# Designing a nanobody against UPF0225 protein E2F46_09885

The target is the bacterial UPF0225 protein E2F46_09885.

Target sequence: MADTCPCGTGRGYAACCGPLHEGSPAPDAEALMRSRYSAYVLEDAAYLLRSWHASTRPADLSFDEPPARKPAWLKLEVKSHAATGEDTAEVIFVARYRIGGGSVVRMREHSRFVREGGRWFYLDAVVD

Starting nanobody (numbered sequentially, as is the target): EVQLVESGGGLVQAGGSLRLSCVASGITIGSREMAWYRQPPGNERDWVATIYRDSIDYADSVKGRFTVSRDNAKNTLYLQMNSLEPEDTATYYCWDMSPRIWGQGTLVTVSS

Predicted starting complex, target first:
Amino acid sequence: MADTCPCGTGRGYAACCGPLHEGSPAPDAEALMRSRYSAYVLEDAAYLLRSWHASTRPADLSFDEPPARKPAWLKLEVKSHAATGEDTAEVIFVARYRIGGGSVVRMREHSRFVREGGRWFYLDAVVD
Amino acid sequence: EVQLVESGGGLVQAGGSLRLSCVASGITIGSREMAWYRQPPGNERDWVATIYRDSIDYADSVKGRFTVSRDNAKNTLYLQMNSLEPEDTATYYCWDMSPRIWGQGTLVTVSS
């Protein structure tokens, strides 16, 4: 039960995002994006930082907001995944979450990714 | 590099007003979820207000006195604080939920 991957592929964590969190390169930008979503659910700041392209990486990111304000992640839907060049790609996804007993928030993001040295990295988000 | 920088804090007498700004760089704030928090001296960080798209929620202790707004052209989130009380004394932090980053904070001191 607890071994189901948070990213919603229906596969177990060890067969989905786990190997990527342990250091295996993502096969494409969608797989990287899903692994980053799982890392947000698991609060794995180190993975989020090392999968973030250095040019856009924040100096730090945090999971220390008050417990009552932490998101409960409900669902991830990938809407599109497209190569934009040999080493560039974009993913559009929707994540649903709730904070406390509040309404479900539908967060849409259009993310850009680059591949360097055989590894994909998250670059940034295009705001729609 | 993605950053949030708060400004506008300072010393103000009870009953006064201040406007805090949080300027984002390296990321466009758009309609994403952002929030204001505050940390009173010697206490835990407390939630103040959250904005997502057109929805704004406030902590009960600040309703009617504080107003959140954002200006996408300036990539800036604002907190207008009116009718300030000594209990509002705290370091105020801007929070961007998507990249999960805090600003460095701006100190507000409300004197009697």

Nothing here is measured: every structure and every effect on binding is a model's prediction.

## CDR3 and its neighbouring loops

Problem 1. With the starting nanobody as template, how is predicted binding affected by Glu33Leu + Arg53Trp + Trp95Tyr + Arg100Asp?

Solution. Very negatively, and no reliable pose emerges. In the template, binder Glu33 hydrogen-bonds to target Tyr97, Arg53 grazes target Arg106, Trp95 rests on target Ser62, and Arg100 forms a salt bridge with target Glu65. Aspartate could repel Glu65, but this round cannot single out a cause.

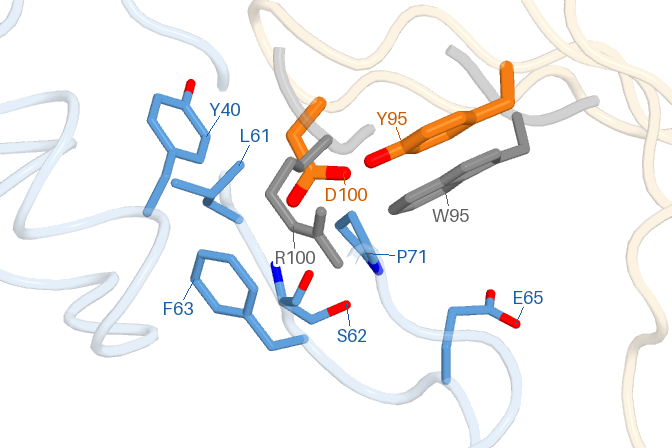
Arg100Asp and Trp95Tyr near target Tyr40, Ser62 and Glu65, with old side chains gray, new ones orange and target residues blue. These views use one predicted model apiece and draw its polar contacts as dashes; a bond that most other predictions lack is treated as absent in the text.

Problem 2. Is predicted binding impaired by Glu33Ile?

Solution. Yes, severely. Glu33, in CDR1, both packs against and hydrogen-bonds to target Tyr97. Isoleucine cannot supply that bond, a plausible reason why the model finds no convincing pose.

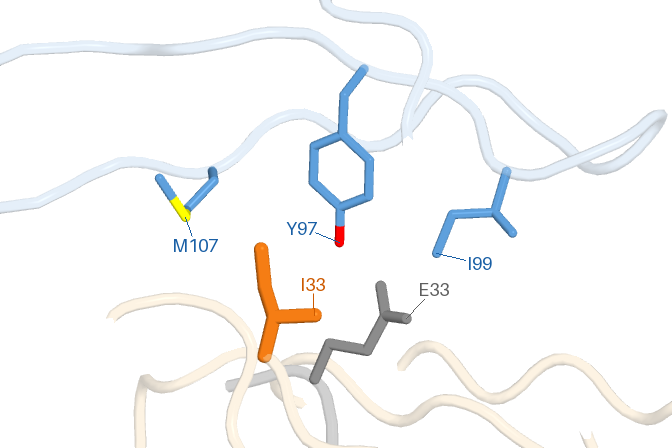
Glu33Ile beside target Tyr97, Ile99 and Met107.

Problem 3. Does Arg32Phe + Glu33Tyr + Trp95Glu + Arg100Ile compromise predicted binding relative to the template?

Solution. Yes, badly, leaving the pose uncertain. Binder Arg32 has no steady partner to lose, but the other changes replace side chains that touch target Tyr97, Ser62 and Glu65. Their effects cannot be separated.

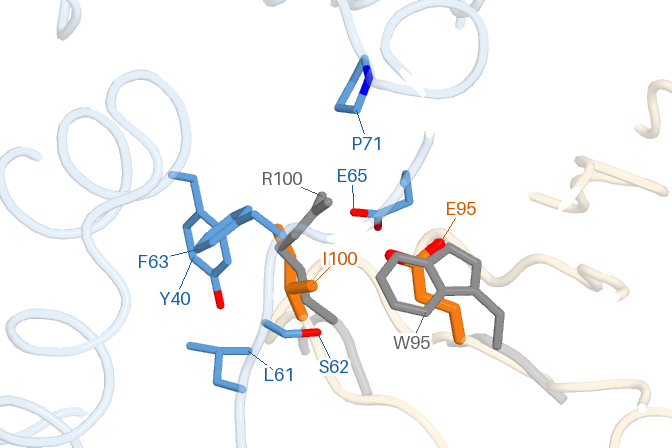
Arg100Ile and Trp95Glu near target Leu61, Ser62 and Glu65.

Problem 4. What happens to predicted binding with Arg100Thr?

Solution. It gets much weaker, with no dependable pose. Arg100, in CDR3, lies against target Tyr40, Leu61 and Phe63, hydrogen-bonds to the backbone of target Ser62 and pairs with Glu65, despite the like charge of target Lys70 nearby. Threonine is probably too short to span this site.

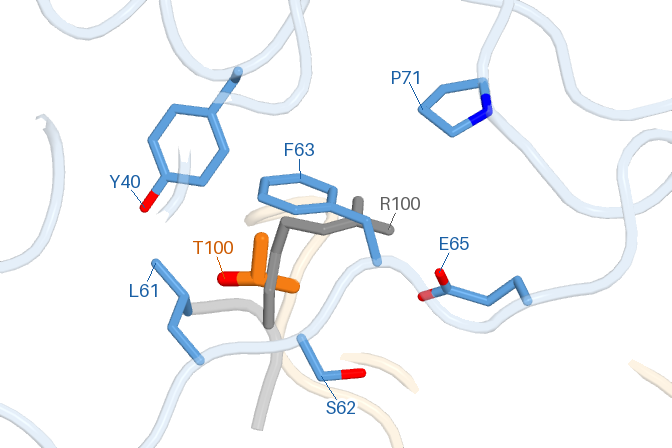
Arg100Thr among target Tyr40, Leu61, Phe63 and Glu65.

Problem 5. Only variants predicted to improve binding are worth keeping. Does Arg32Ser + Tyr52Arg + Trp95Pro + Ile101Thr qualify?

Solution. It doesn't; predicted binding falls sharply and the pose is unresolved. In the template, binder Tyr52 touches target Val105, and Ile101 sits on target Pro58 and Leu61. Shrinking binder Trp95 and Ile101 may remove useful packing, though neither change is tested alone.

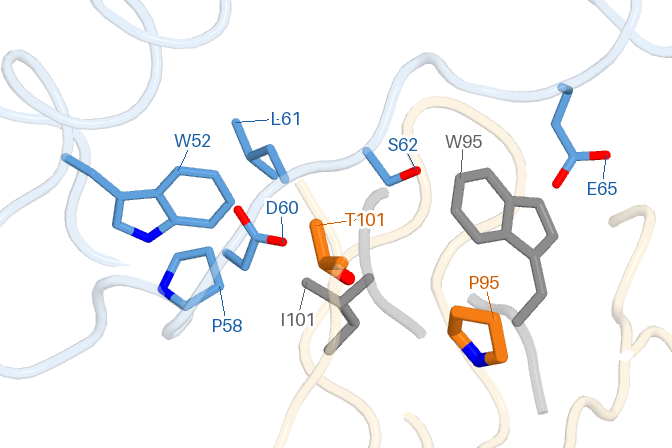
Ile101Thr and Trp95Pro near target Pro58, Leu61 and Ser62.

Problem 6. True or false: compared with the template, Arg100Gln alters predicted binding very little.

Solution. False; it deteriorates greatly, and no trustworthy pose appears. Glutamine can donate hydrogen bonds, but it is shorter than arginine and uncharged. Polarity alone seems insufficient to cover target Tyr40, Leu61 and Phe63 while engaging Glu65.

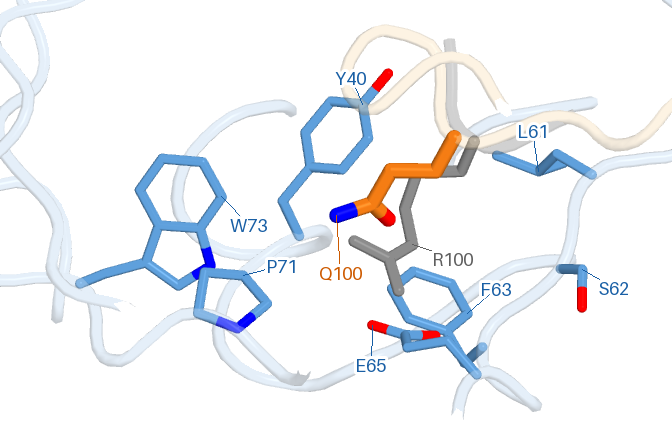
Arg100Gln, laid onto the template's pose, near target Tyr40, Phe63 and Glu65.

Problem 7. How is predicted binding affected by Arg32Asn + Glu33Arg + Thr50Tyr + Arg100Ser?

Solution. Very negatively; the model cannot place the binder with confidence. The round reverses the charge beside target Tyr97, replaces the threonine that hydrogen-bonds to target Arg69, and shortens binder position 100. Any of these could contribute.

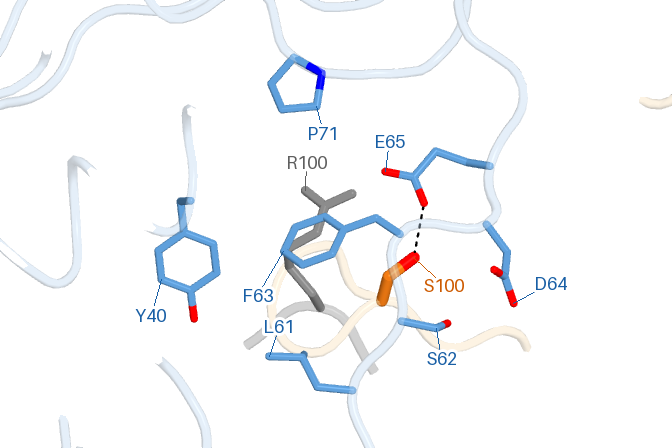
Arg100Ser near target Tyr40, Ser62 and Glu65.

## The centre of CDR3

Problem 8. Is predicted binding impaired by Met97Trp?

Solution. Yes, heavily, and no firm pose is found. Binder Met97 nestles against target Pro71, Trp73 and Tyr97. A flexible methionine can adapt to these rings, whereas a broad, rigid indole may not fit.

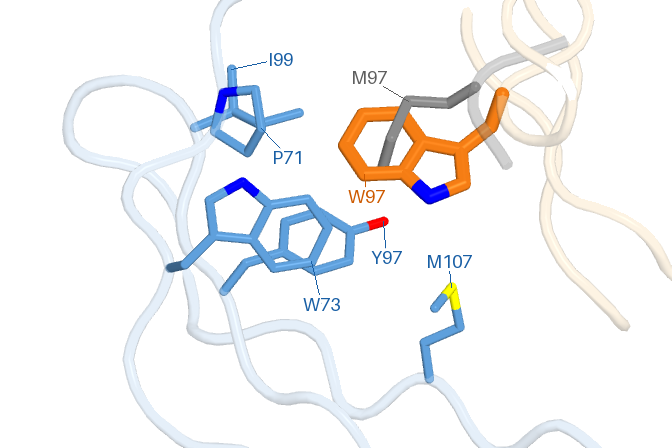
Met97Trp beside target Pro71, Trp73 and Tyr97.

Problem 9. Does Pro99Leu compromise predicted binding relative to the template?

Solution. No, it is an improvement. Binder Pro99 only brushes target Tyr40, Trp52 and Leu61, while leucine packs properly against Trp52. Binder Arg100 also gains packing on target Ser62. The longer hydrophobic side chain probably fills space that proline leaves open. This variant becomes the template.

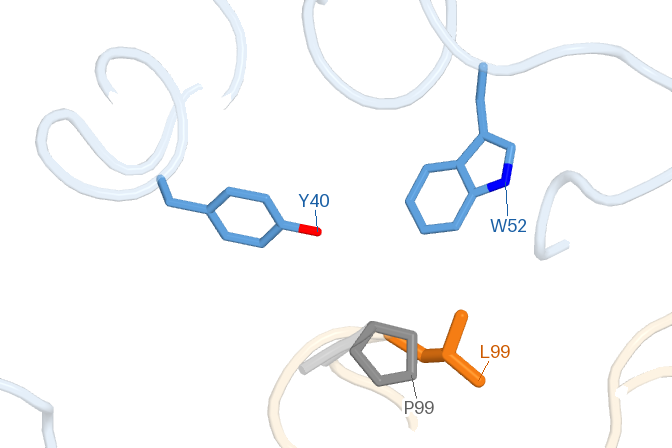
Pro99Leu beside target Tyr40 and Trp52.

Problem 10. What happens to predicted binding with Arg100Tyr?

Solution. It is roughly unchanged. Tyrosine still covers target Tyr40, Leu61 and Phe63, and a hydrogen bond to Glu65 replaces the salt bridge. The bonds to target Ser62 go and binder Tyr52 loses contacts, while the binder's N-terminus gains backbone bonds to target Ser55 and Thr56. A long side chain with a polar tip appears sufficient, even without charge. The template keeps Arg100.

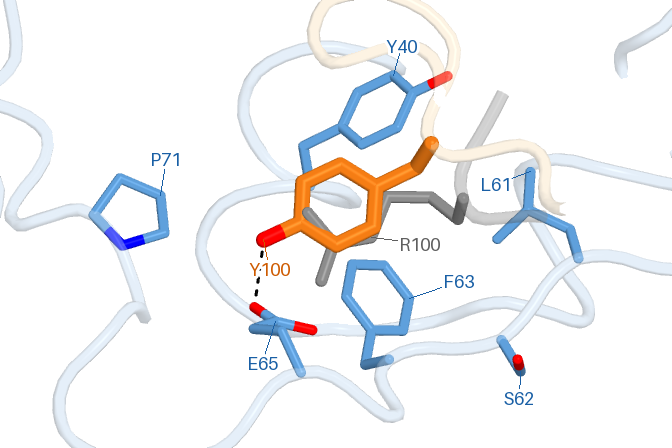
Arg100Tyr among target Tyr40, Leu61, Phe63 and Glu65.

Problem 11. Does Leu99Phe qualify as a predicted gain in binding?

Solution. It doesn't; predicted binding drops steeply. Phenylalanine keeps target Trp52 and reaches Tyr122, but binder Trp95 loses its packing on target Ser62 and Glu65, and binder Arg100 its packing on Ser62. The larger ring may push the rest of CDR3 out of position.

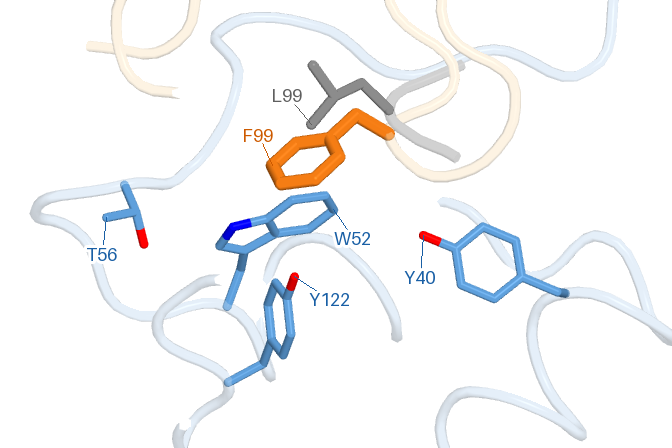
Leu99Phe near target Tyr40, Trp52 and Tyr122.

## Across the CDR loops

Problem 12. True or false: compared with the template, Asp57Glu alters predicted binding very little.

Solution. True. Neither acid at this CDR2 position makes a lasting contact with the target, so the extra length has no evident use here. The template is unchanged.

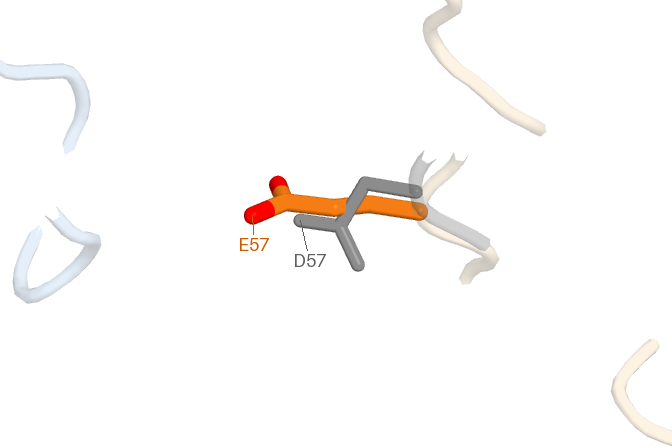
Asp57Glu, with no target residue close enough to draw.

Problem 13. How is predicted binding affected by Arg100Leu?

Solution. Negatively, and the binder adopts a different pose. Leucine packs on target Tyr40, Leu61, Phe63 and Pro71 but loses the polar links to Ser62 and Glu65. Set beside threonine, glutamine and tyrosine, it suggests that this position needs both ample packing and a polar group that reaches Glu65.

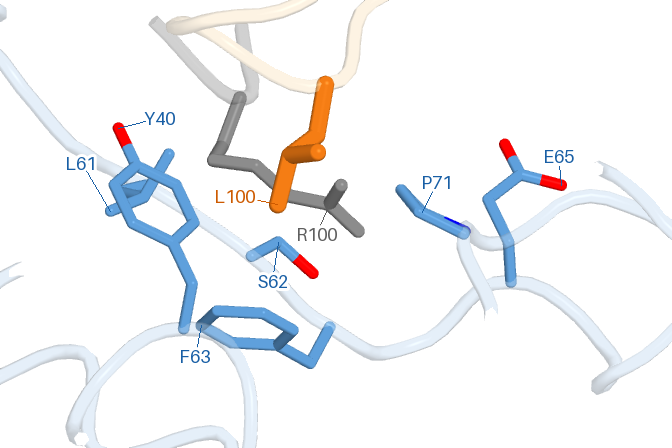
Arg100Leu among target Tyr40, Leu61, Phe63 and Pro71.

Problem 14. Is predicted binding impaired by Arg32Lys?

Solution. No, it is preserved. The charge stays positive, and neither side chain at this CDR1 position holds on to the target. Binder Tyr52 picks up packing on target Arg106 without clear benefit, so the template stays.

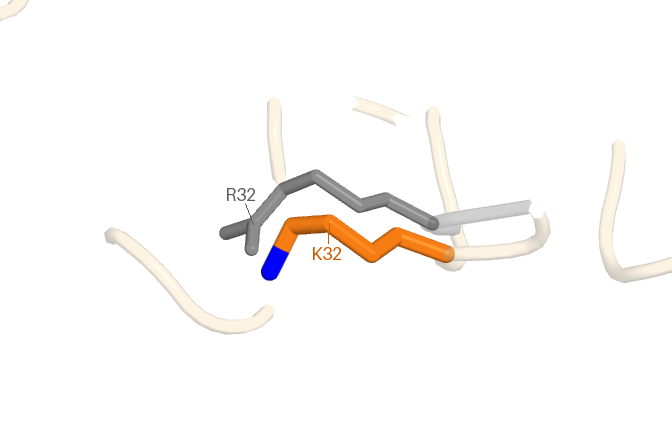
Arg32Lys, with no target residue near enough to show.

Problem 15. Does Ser98Leu compromise predicted binding relative to the template?

Solution. No, it matches the template and is not adopted. Leucine retains this CDR3 position's backbone hydrogen bond to target Tyr40 and adds packing on Tyr40 and Met107. Binder Trp95 comes away from target Ser62, which may offset the gain.

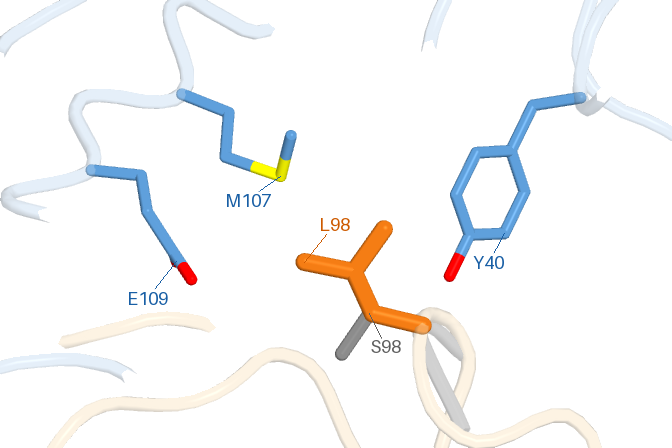
Ser98Leu beside target Tyr40, Met107 and Glu109.

Problem 16. What happens to predicted binding with Glu33Asp + Tyr52Phe + Arg53His + Arg100Ser?

Solution. It gets far weaker, with no credible pose. In this template, binder Tyr52 and Arg53 hydrogen-bond to the backbone of target Arg108, and Arg53 pairs with target Asp128. The round puts these links at risk while shortening binder positions 33 and 100, so the cause remains open.

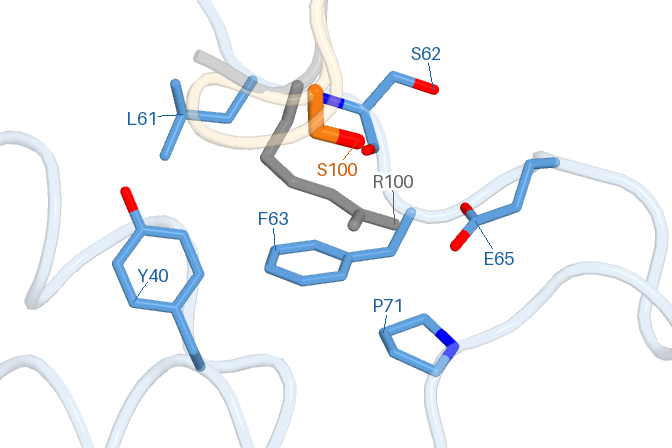
Arg100Ser, laid onto the template's pose, near target Tyr40, Ser62 and Glu65.

Problem 17. Does Arg32Lys + Tyr52Arg + Asp54Glu + Asp57Glu qualify as a predicted gain in binding?

Solution. It qualifies, and all four changes enter the template. Binder Glu57 now forms a salt bridge with target Arg69. Binder Arg52 keeps target Val105 but gives up Met107 and the bond to Arg108, and sits near the like charge of Arg69. Binder Lys32 skims target Ala125, Glu54 has no steady partner, and Val2 gains packing on target Arg57 and Pro58.

Arg32Lys and Asp57Glu are each neutral alone, so the salt bridge seems to depend on its surroundings. No single change can take the credit.

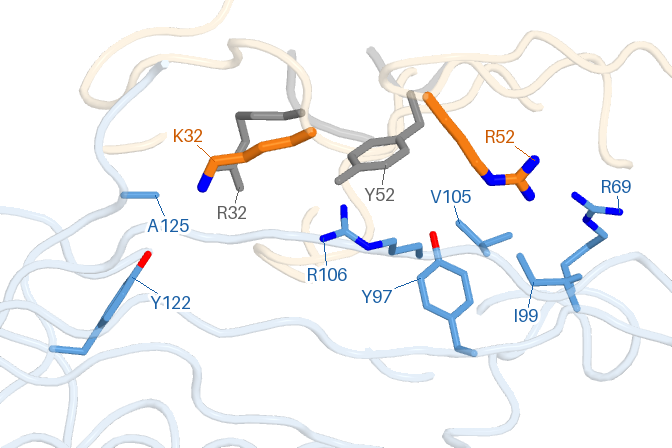
Tyr52Arg and Arg32Lys near target Arg69, Val105 and Ala125.

## Around the target's Trp73 and Tyr97

Problem 18. True or false: compared with the template, Ser98Phe alters predicted binding very little.

Solution. False; it improves, and the change is carried forward. The backbone bond to target Tyr40 survives, and the ring packs on target Trp73, Tyr97 and Met107, taking over the Trp73 contact from binder Met97. Phenylalanine reaches aromatic partners that leucine misses, which may explain the gain, although leucine is tested on an earlier template.

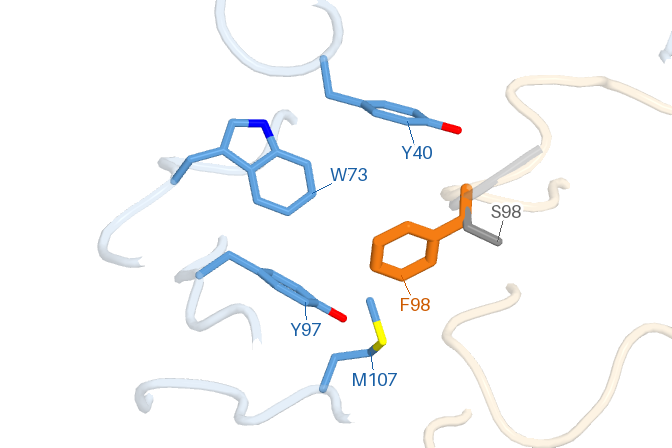
Ser98Phe among target Tyr40, Trp73, Tyr97 and Met107.

Problem 19. How is predicted binding affected by Met97Gly?

Solution. Very negatively, so Met97 stays. Glycine abandons the packing on target Pro71 and Tyr97. Binder Lys32, Thr50 and Trp95 also lose contacts with target Met107, Arg69 and Glu65, respectively. Since tryptophan also fares poorly here, the site appears to need a side chain of moderate size.

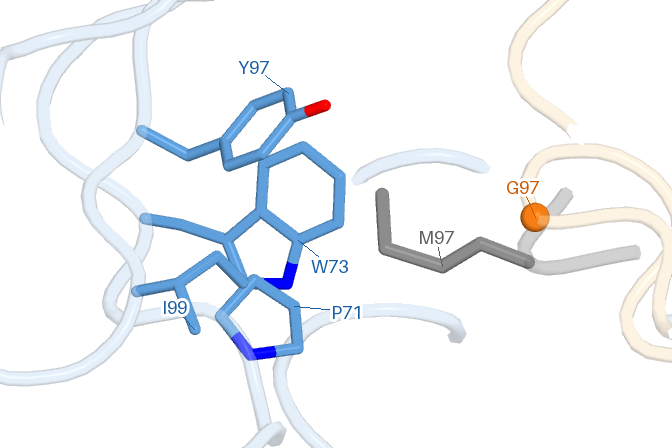
Met97Gly beside target Pro71, Trp73 and Tyr97.

## The assembled complex

The best design is the round 18 template, carrying Arg32Lys + Tyr52Arg + Asp54Glu + Asp57Glu + Ser98Phe + Pro99Leu. It is predicted to bind far better than the starting nanobody, and its interface is modelled with confidence.

Final sequence: EVQLVESGGGLVQAGGSLRLSCVASGITIGSKEMAWYRQPPGNERDWVATIRRESIEYADSVKGRFTVSRDNAKNTLYLQMNSLEPEDTATYYCWDMFLRIWGQGTLVTVSS

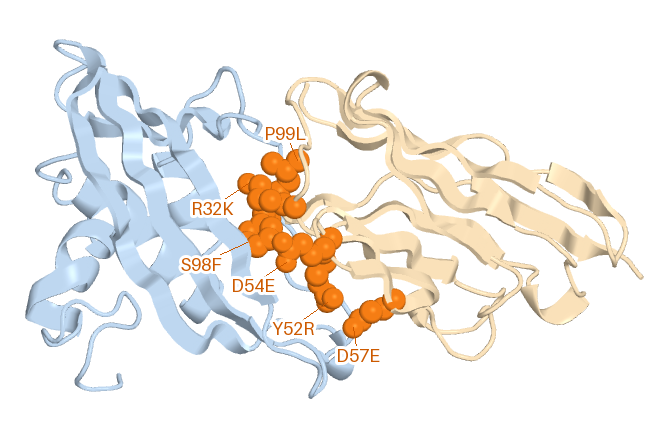
The final complex, with the target pale blue, the binder pale orange and the side chains that differ from the start as orange spheres.

## What this target wants from a binder

The predictions favor a closely fitted CDR3: flexible methionine at binder position 97 against target Pro71 and Tyr97, an aromatic ring at 98 against Trp73, Tyr97 and Met107, and leucine at 99 against Trp52. Binder position 100 does best with arginine or tyrosine, which cover target Tyr40, Leu61 and Phe63 and offer a polar tip to Glu65.

Outside CDR3, they favor keeping binder Glu33 and its hydrogen bond to target Tyr97. The best model also engages target Arg69 through binder Tyr37, Trp47, Thr50 and Glu57, pairs binder Lys32 with target Glu109, and sets binder Trp95 and Trp102 against target Ser62 and Glu65. The individual worth of these supporting contacts is less certain.

The predictions argue against isoleucine at binder position 33, glycine or tryptophan at 97, phenylalanine at 99, and shorter or purely hydrophobic side chains at 100. Added bulk is favored only where it finds a partner and leaves the rest of the loop well seated.